# Editing a minibinder against an AAA+ ATPase domain-containing protein

The target is an AAA+ ATPase domain-containing protein.

Target sequence: MTRSIYIISGPAGVGKSTTSRKLVEHLDRSSYISGDDISHLPVNGRGKPWICQETHKLTWINILSLVKNLIEFNYDVVIDYVTFPTEANWLASELESINVRIIYVVFMVDDETIIRRDQLRDPTIQMGARSVILLNEFKEALKDERHILNTQAYSVDQIDEVIEEILNNNRFLIS

Starting binder sequence: MSKEEKYAREPISLIKEIAKDLAKKTGIPKEIIARPLFNLLYMLLDEAEKAKDDKEFDEKMESYIKAFKDLLKEAKQ

Computed backbone of the complex, before any changes:
């Protein structure tokens, strides 16, 4: 059976974790990787992944290793992590010899919504100005809207509709 | 323009223009140029947040914005 890897990306506050956990529950044989959790495996000496190349690279090498193991044991994989096209394409190239589908989805909302949602988060995880910077970093990294799923208009009641879009729309497929 | 909007939006706008102009000049894809510029912005924000008070923070951010403006001017030449 051909297994799938779902990369659920986007800036903070767009519903990545909620959707990723629901997607995992929807799939019959599935696994969940929090990229943030993987990035925190180093404790002392850890740099911030968004500016520290060592931590960024180590995080992705670890994610790749886990994905290979999970696919070998016949699990679909849901990756909940801030992922740009560079990393998504790198992952696809490292998995080229393995027969898997890779689905890359970037959740997006407008700048006002990102700022408002960040202000409502626990202060210990708030990003401040970085939340709007990250949103616009995604806007510049994405050449077109192929991988964008705009979640601006979706309510929490409509998460099943988002999941159906991720599962059924071939535009999100990168390999 | 609010303080948050100024310190978030103006550098973003400058980075977009710098990446566009450097891409035209060098042939390197805009999205490849933009990424290190955003990484630089994160680093500059981290540095500004070490400021002892709001005045020092504002002075650092204004200086960084001027540096991006100067870089855009260079990129247009």
């Amino acid at each position: 059976m051909t297994r799938s890897i779902y990369i659920i990306s986007g800036p903070a506050g767009v519903g990545k974790s909620t959707t990723s956990r629901k997607l995992v529950e929807h799939l019959d044989r599935s696994s969940y990787i929090s990229g943030d959790d993987i990035s925190h495996l180093p404790v002392n000496g850890r740099g911030k992944p968004w500016i520290c190349q060592e931590t960024h690279k180590l995080t992705w090498i670890n994610i790749l290793s886990l994905v290979k193991n999970l696919i070998e044991f016949n699990y679909d994989v849901v990756i909940d992590y801030v992922t740009f096209p560079t990393e998504a394409n790198w992952l696809a190239s490292e998995l080229e010899s393995i027969n898997v589908r890779i689905i890359y989805v970037v959740f997006m909302v407008d700048d006002e919504t990102i700022i408002r949602r960040d202000q409502l988060r626990d202060p210990t995880i708030q990003m401040g100005a970085r939340s709007v910077i990250l949103l616009n970093e995604f806007k510049e990294a994405l050449k077109d809207e192929r991988h964008i799923l705009n979640t601006q208009a979706y309510s929490v009641d409509q998460i099943d509709e988002v999941i159906e879009e991720i599962l059924n729309n071939n535009r999100f497929l990168i390999s | 323009m609010s303080k948050e909007e100024k310190y978030a939006r103006e550098p973003i706008s400058l980075i977009k223009e710098i990446a566009k102009d450097l891409a035209k000049k060098t042939g390197i894809p805009k999205e490849i140029i933009a990424r290190p510029l955003f990484n630089l912005l994160y680093m500059l924000l981290d540095e500004a947040e070490k400021a002892k008070d709001d005045k020092e923070f504002d002075e650092k951010m204004e200086s960084y914005i001027k540096a991006f403006k100067d870089l855009l001017k260079e990129a247009k030449q």

All structures and effects described here come from computation, not experiment.

## 1. Mutant D46I

Each mutant is built on and compared with the template, the best design so far. D46I replaces Asp46 in the binder's second helix, which forms salt bridges with target Lys48 and Arg130. Relative to the template, predicted binding deteriorates sharply. Ile46 only grazes target Trp50, and a hydrocarbon side chain probably suits this positively charged site poorly.

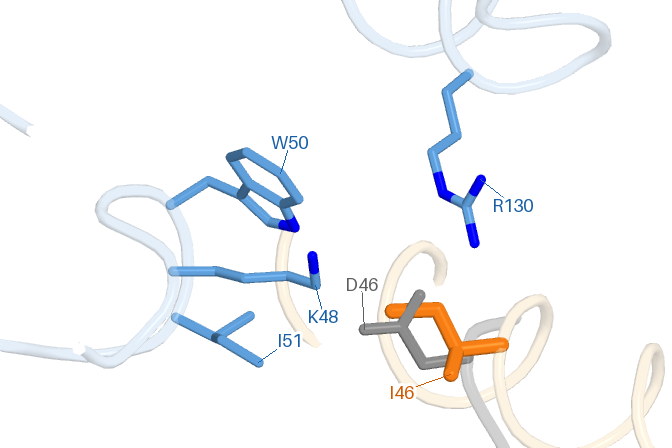
D46I near target Lys48, Trp50 and Arg130, with the old side chain gray, the new one orange and target residues blue. Here and below, any dashes link polar atoms that lie close in one sampled model; the text goes by what most predictions agree on, which may be fewer bonds.

## 2. Mutant A34R, L41M

Both edits fall in the second helix, where Ala34 brushes target Glu140 and Leu41 packs against target Ile133. According to the model, the pair likely diminishes binding greatly. No reliable bound structure emerges, so crowding by arginine and poorer packing by methionine are only possibilities.

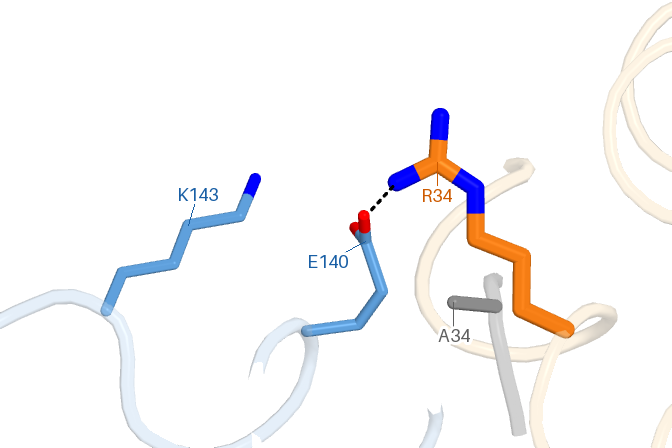
A34R near target Glu140 and Lys143.

## 3. Mutant Y42T

Binder Tyr42, in the second helix, rests against target Trp50, Arg130 and Ile133 and hydrogen-bonds to Glu137 and the Leu134 backbone. Modeled with threonine here, the design appears to bind far more weakly. Its placement on the target becomes uncertain. Threonine keeps a hydroxyl but is presumably too short to reach the same partners or fill the ring's space.

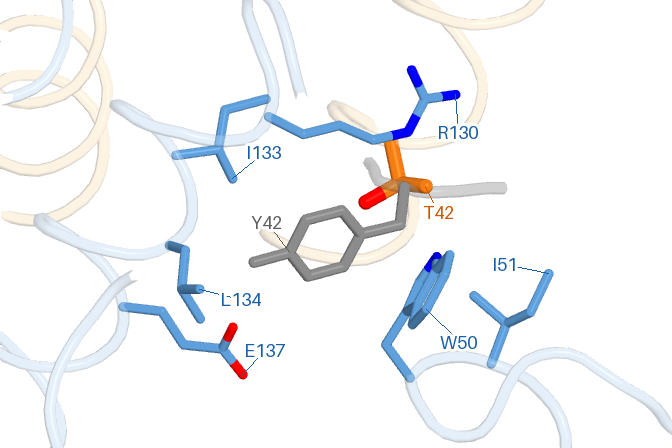
Y42T laid onto the template's pose, with target Trp50, Arg130, Ile133 and Glu137.

## 4. Mutant I12H, D46Y

Ile12, in the binder's first helix, packs against target Val132, Ile133 and Asn136, while Asp46 pairs with target Lys48 and Arg130. With both replaced, predicted binding falls steeply. The model settles on no convincing complex. Losing the aspartate could be enough, as mutant 1 suggests, so the effect of histidine remains unknown.

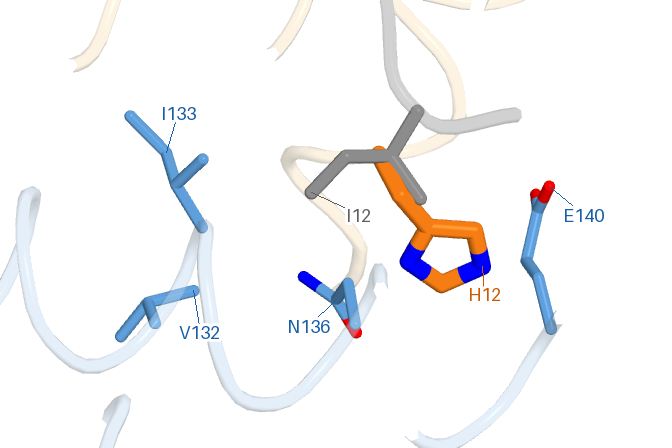
I12H near target Val132, Ile133 and Asn136.

## 5. Mutant F38M

Phe38, in the binder's second helix, lies across target Ile133, Asn136, Glu137 and Glu140. From what the model says, methionine likely weakens binding severely.

Met38 retains only Glu137, and the first helix rearranges its contacts. Binder Ile12 leaves target Val132, and Lys16 stops packing against Asn136 and Glu140. Binder Glu4 and Ala8 pick up target Gly128 and Val132, but Glu5 approaches the like-charged target Asp111. A broad, rigid ring seems to seat the binder in a way that a flexible chain cannot.

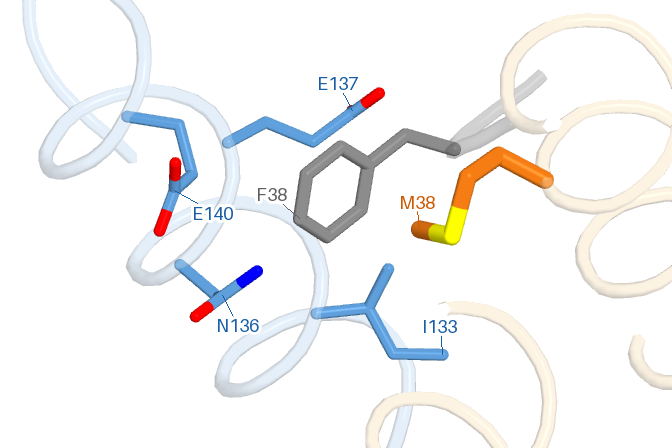
F38M against target Ile133, Asn136, Glu137 and Glu140.

## 6. Mutant D46K

This edit reverses the charge of binder Asp46, the partner of target Lys48 and Arg130. In the model, it appears to impair binding heavily. Lys46 finds no stable partner. Binder Asn39 gains a hydrogen bond to the target's Trp50 backbone, but Tyr42 loses its bond to Glu137 and Glu31 stops packing against Lys143. Every substitution so far at position 46 removes the negative charge, the likely common cost, and lysine may add repulsion.

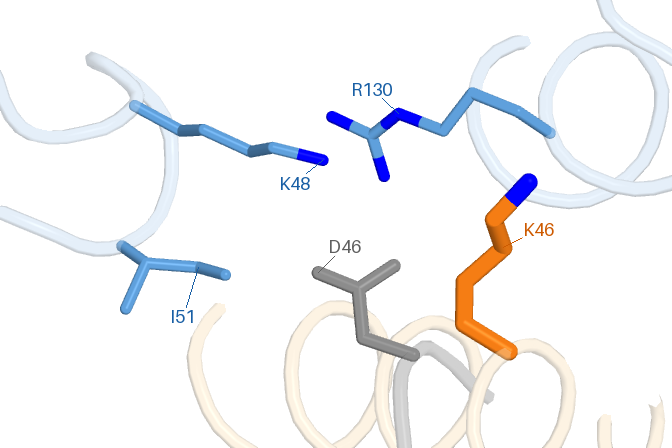
D46K near target Lys48, Ile51 and Arg130.

## 7. Mutant E31R

Glu31, in the binder's second helix, packs against target Ala141 and Lys143 and forms a salt bridge with the latter. With arginine in its place, predicted binding drops far below the template's. No dependable pose is found. A long, positive side chain beside the target's lysine is a plausible cause.

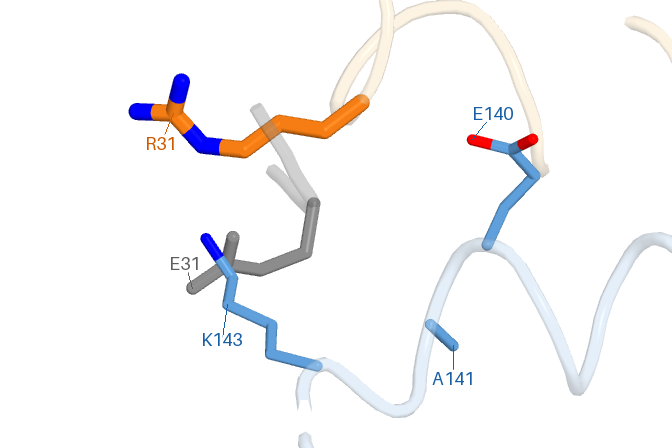
E31R near target Glu140, Ala141 and Lys143.

## 8. Mutant A34G, F38M

Binder Ala34 lightly touches target Glu140, and Phe38, one turn along, covers the target helix from Ile133 to Glu140. The model indicates that editing both likely reduces binding drastically. It cannot place this mutant with confidence. Glycine tends to destabilize helices, but F38M is already very costly alone, so glycine's share is unclear.

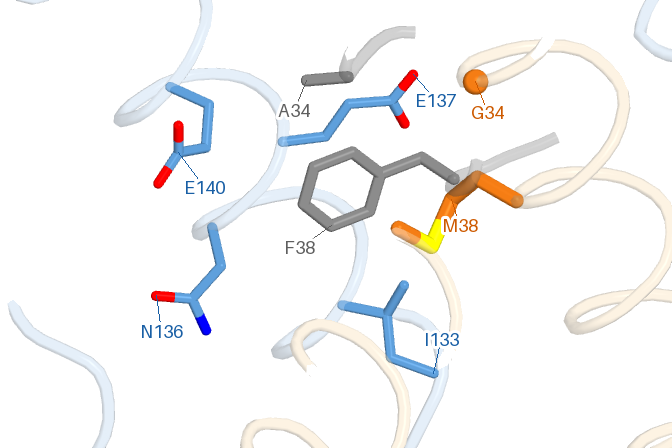
F38M and A34G near target Ile133, Asn136, Glu137 and Glu140.

## 9. Mutant R35K, L45I

In the binder's second helix, Arg35 packs against target Phe84 and forms salt bridges with Glu87 and Glu137, while Leu45 leans on target Arg130. The two edits, modeled together, appear to impair binding greatly. The binding pose is left unresolved. Both edits look conservative, yet lysine lacks arginine's flat, multiply hydrogen-bonding tip, and isoleucine branches closer to the backbone than leucine. Either difference could matter.

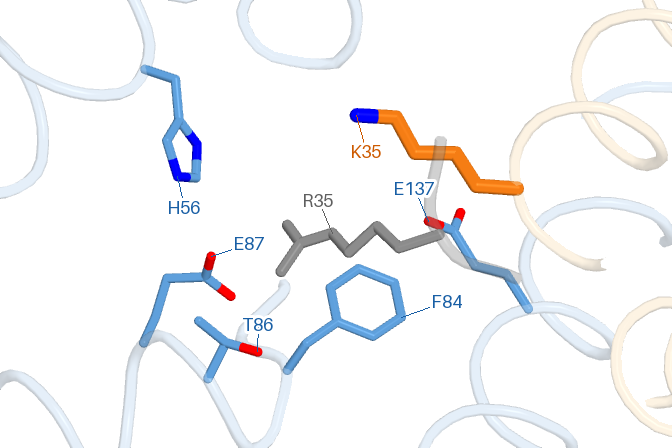
R35K laid onto the template's pose, with target Phe84, Glu87 and Glu137.

## 10. Mutant N39T

Asn39, in the binder's second helix, makes only glancing contact with target Trp50, Ile51 and Glu137. With threonine, predicted binding improves, and this mutant becomes the template. Thr39 packs against target Ile51, and binder Ala8 gains contact with target Ala129. Threonine's methyl group probably suits the nonpolar isoleucine better than an amide does.

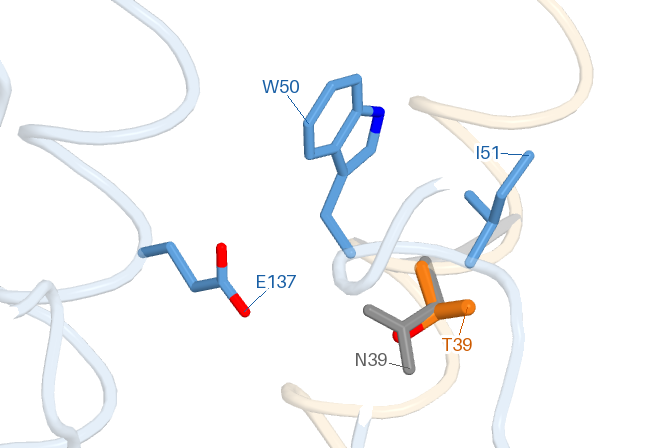
N39T near target Trp50, Ile51 and Glu137.

## 11. Mutant R9K, A34F

On the template, which now carries N39T, first-helix Arg9 forms a salt bridge with target Asp111, and Ala34 skims target Glu140. According to the model, these edits likely diminish binding.

Lys9 hardly reaches Asp111. Phe34 packs against Glu140, which also gains a salt bridge from binder Lys16. However, binder Glu31 loses its contact with target Ala141 and its bridge to Lys143, and Arg35 leaves target Phe84. The new ring may displace its neighbors, though the two edits cannot be separated.

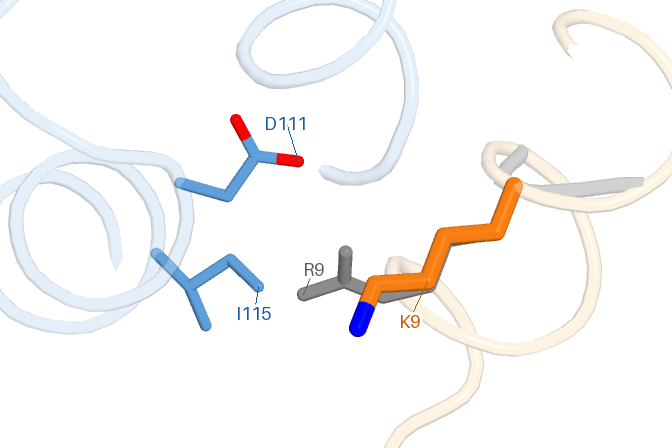
R9K near target Asp111 and Ile115.

## 12. Mutant R35Y, L41M

Binder Arg35 engages target Phe84, Glu87 and Glu137, and Leu41 sits against target Ile133. The modeled double mutant appears to bind much less well. It yields no trustworthy complex. Tyrosine cannot form arginine's salt bridges, but L41M also occurs in mutant 2, so either edit may be responsible.

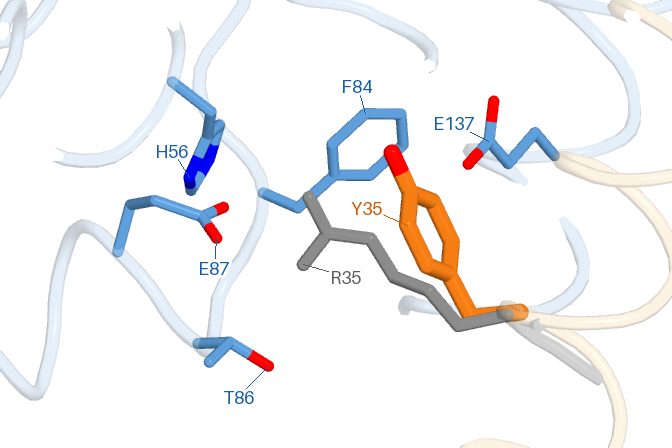
R35Y laid onto the template's pose, with target Phe84, Glu87 and Glu137.

## 13. Mutant E5A

Glu5, early in the binder's first helix, packs against target Ile115. With alanine, predicted binding stays about the same, and the template is kept. Ala5 only just reaches Ile115, which suggests that the glutamate contributes little. Binder Thr39 also loses target Ile51, and Asp46 and Glu49 lose their bridges to target Arg130. The contacts do not explain why those losses carry no evident cost.

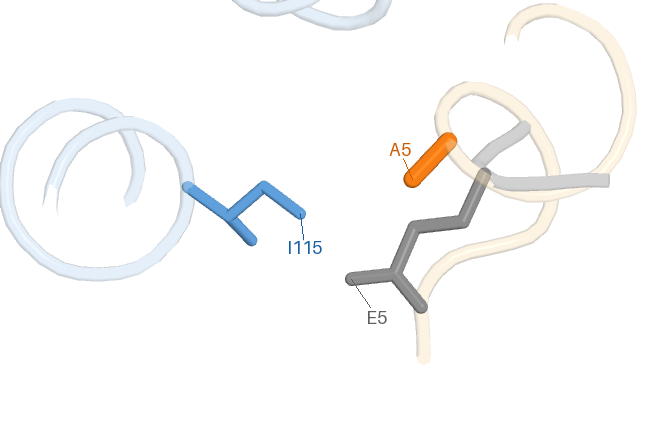
E5A beside target Ile115.

## 14. Mutant R9K, R35F

These edits replace binder Arg9, which pairs with target Asp111, and Arg35, which contacts target Phe84, Glu87 and Glu137. From what the model says, they likely weaken binding a great deal.

Lys9 switches to target Glu112, while Phe35 holds no lasting contact. Binder Glu31, Phe38 and Thr39 lose target Ala141, Ile133 and Ile51, respectively. Since R9K also occurs in the less damaging mutant 11, suspicion falls on the loss of Arg35, although no mutant isolates it.

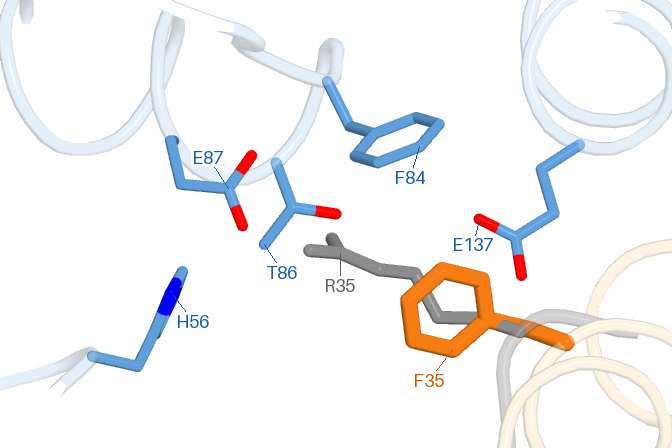
R35F near target Phe84, Glu87 and Glu137.

## 15. Mutant P11I

Pro11, in the binder's first helix, has no persistent contact with the target. Isoleucine, when modeled here, appears to enhance binding, and P11I joins N39T in the template.

Ile11 makes no steady contact either. Instead, binder Glu5 and Arg9 gain packing against target Val132, while Ala8 leaves target Ala129. The effect is probably indirect: proline lacks the backbone NH needed for helical hydrogen bonding, so replacing it may let the helix sit more favorably.

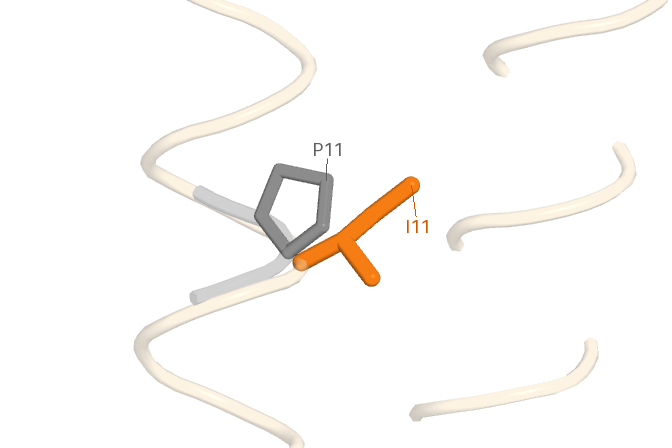
P11I, with no target residue close enough to be drawn.

## 16. Mutant E31P

Binder Glu31 packs against target Ala141 and Lys143 and pairs with the lysine's charge. With proline, predicted binding is essentially unchanged, and the edit is not carried forward. Pro31 keeps only Ala141, and binder Thr39 slips off target Ile51. The salt bridge therefore seems dispensable, and the result for E31R more likely reflects arginine's charge or bulk.

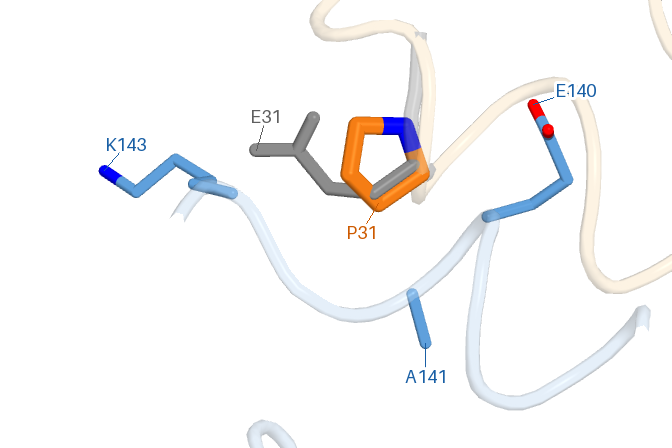
E31P near target Glu140, Ala141 and Lys143.

## 17. Mutant E5I, E31Q

Binder Glu5 now packs against target Ile115 and Val132, and Glu31 still contacts target Ala141 and Lys143. According to the model, replacing both likely enhances binding, and the pair enters the template.

Ile5 packs against target Ile115 and Ala129, while binder Arg9 leaves target Val132. Gln31 keeps the old packing without the salt bridge. A sizeable nonpolar residue plausibly suits the surface around Ile115 better than glutamate or alanine, but neither edit is tested alone, so the credit belongs to the pair.

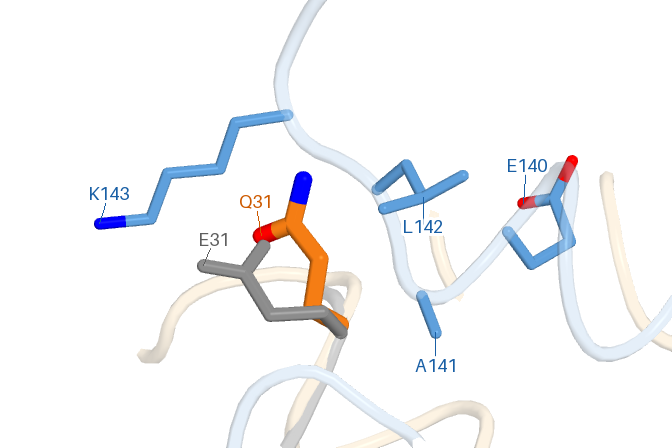
E31Q near target Glu140, Ala141, Leu142 and Lys143.

## 18. Mutant Y42G

In the current template, Tyr42 packs against target Trp50, Ile51, Arg130 and Ile133 and hydrogen-bonds to Glu137 and the Leu134 backbone. Modeling glycine here appears to impair binding severely. Gly42 makes no stable contact, and binder Phe38 loses target Ile133. As with threonine, the likely cost is the loss of both the ring and its far-reaching hydroxyl.

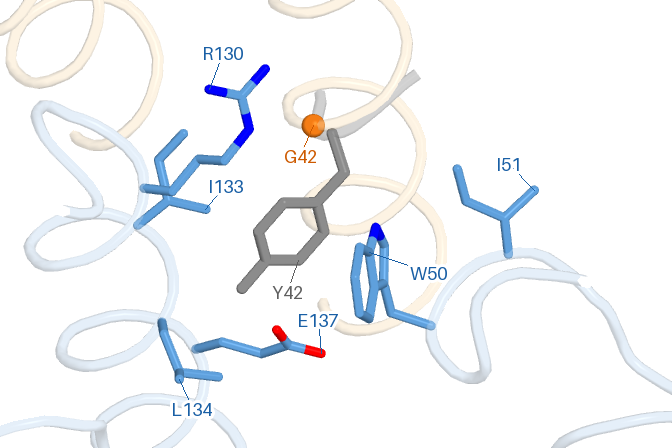
Y42G with target Trp50, Ile51, Arg130, Ile133, Leu134 and Glu137.

## The final design and what the target favors

The best design overall is mutant 17, carrying E5I, P11I, E31Q and N39T. It is predicted to bind far better than the starting design, with a confidently modeled interface.

Final binder sequence: MSKEIKYAREIISLIKEIAKDLAKKTGIPKQIIARPLFTLLYMLLDEAEKAKDDKEFDEKMESYIKAFKDLLKEAKQ

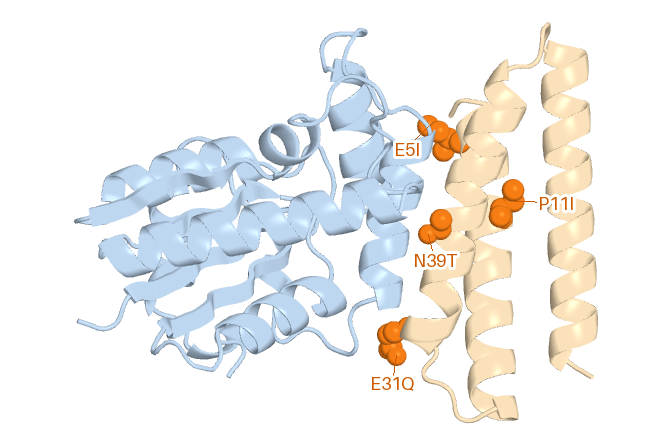
The final complex, with the target pale blue, the binder pale orange and side chains that differ from the start as orange spheres.

The predictions favor an interface anchored by the binder's second helix: a phenylalanine at 38 lying across target Ile133 to Glu140, and a tyrosine at 42 packing near target Trp50 while hydrogen-bonding to Glu137 and the Leu134 backbone. They also favor complementary charges on either side, with binder Asp46 facing target Lys48 and Arg130 and, on evidence from paired edits only, Arg35 facing target Glu87. Binder Ile12, Leu41 and Leu45 supply nonpolar packing, and Arg9 pairs with target Asp111 and Glu112, though none of these is tested alone.

The predicted gains come from around this core. They favor threonine over asparagine at binder position 39, although its contact with target Ile51 does not persist in the final model, and isoleucine over proline at 11. Isoleucine at 5, against target Ile115, is favored together with glutamine at 31. The changes to avoid, by the same predictions, are removing either aromatic anchor, giving up the acid at 46, placing arginine at 31 beside target Lys143 and, less certainly, replacing Arg35.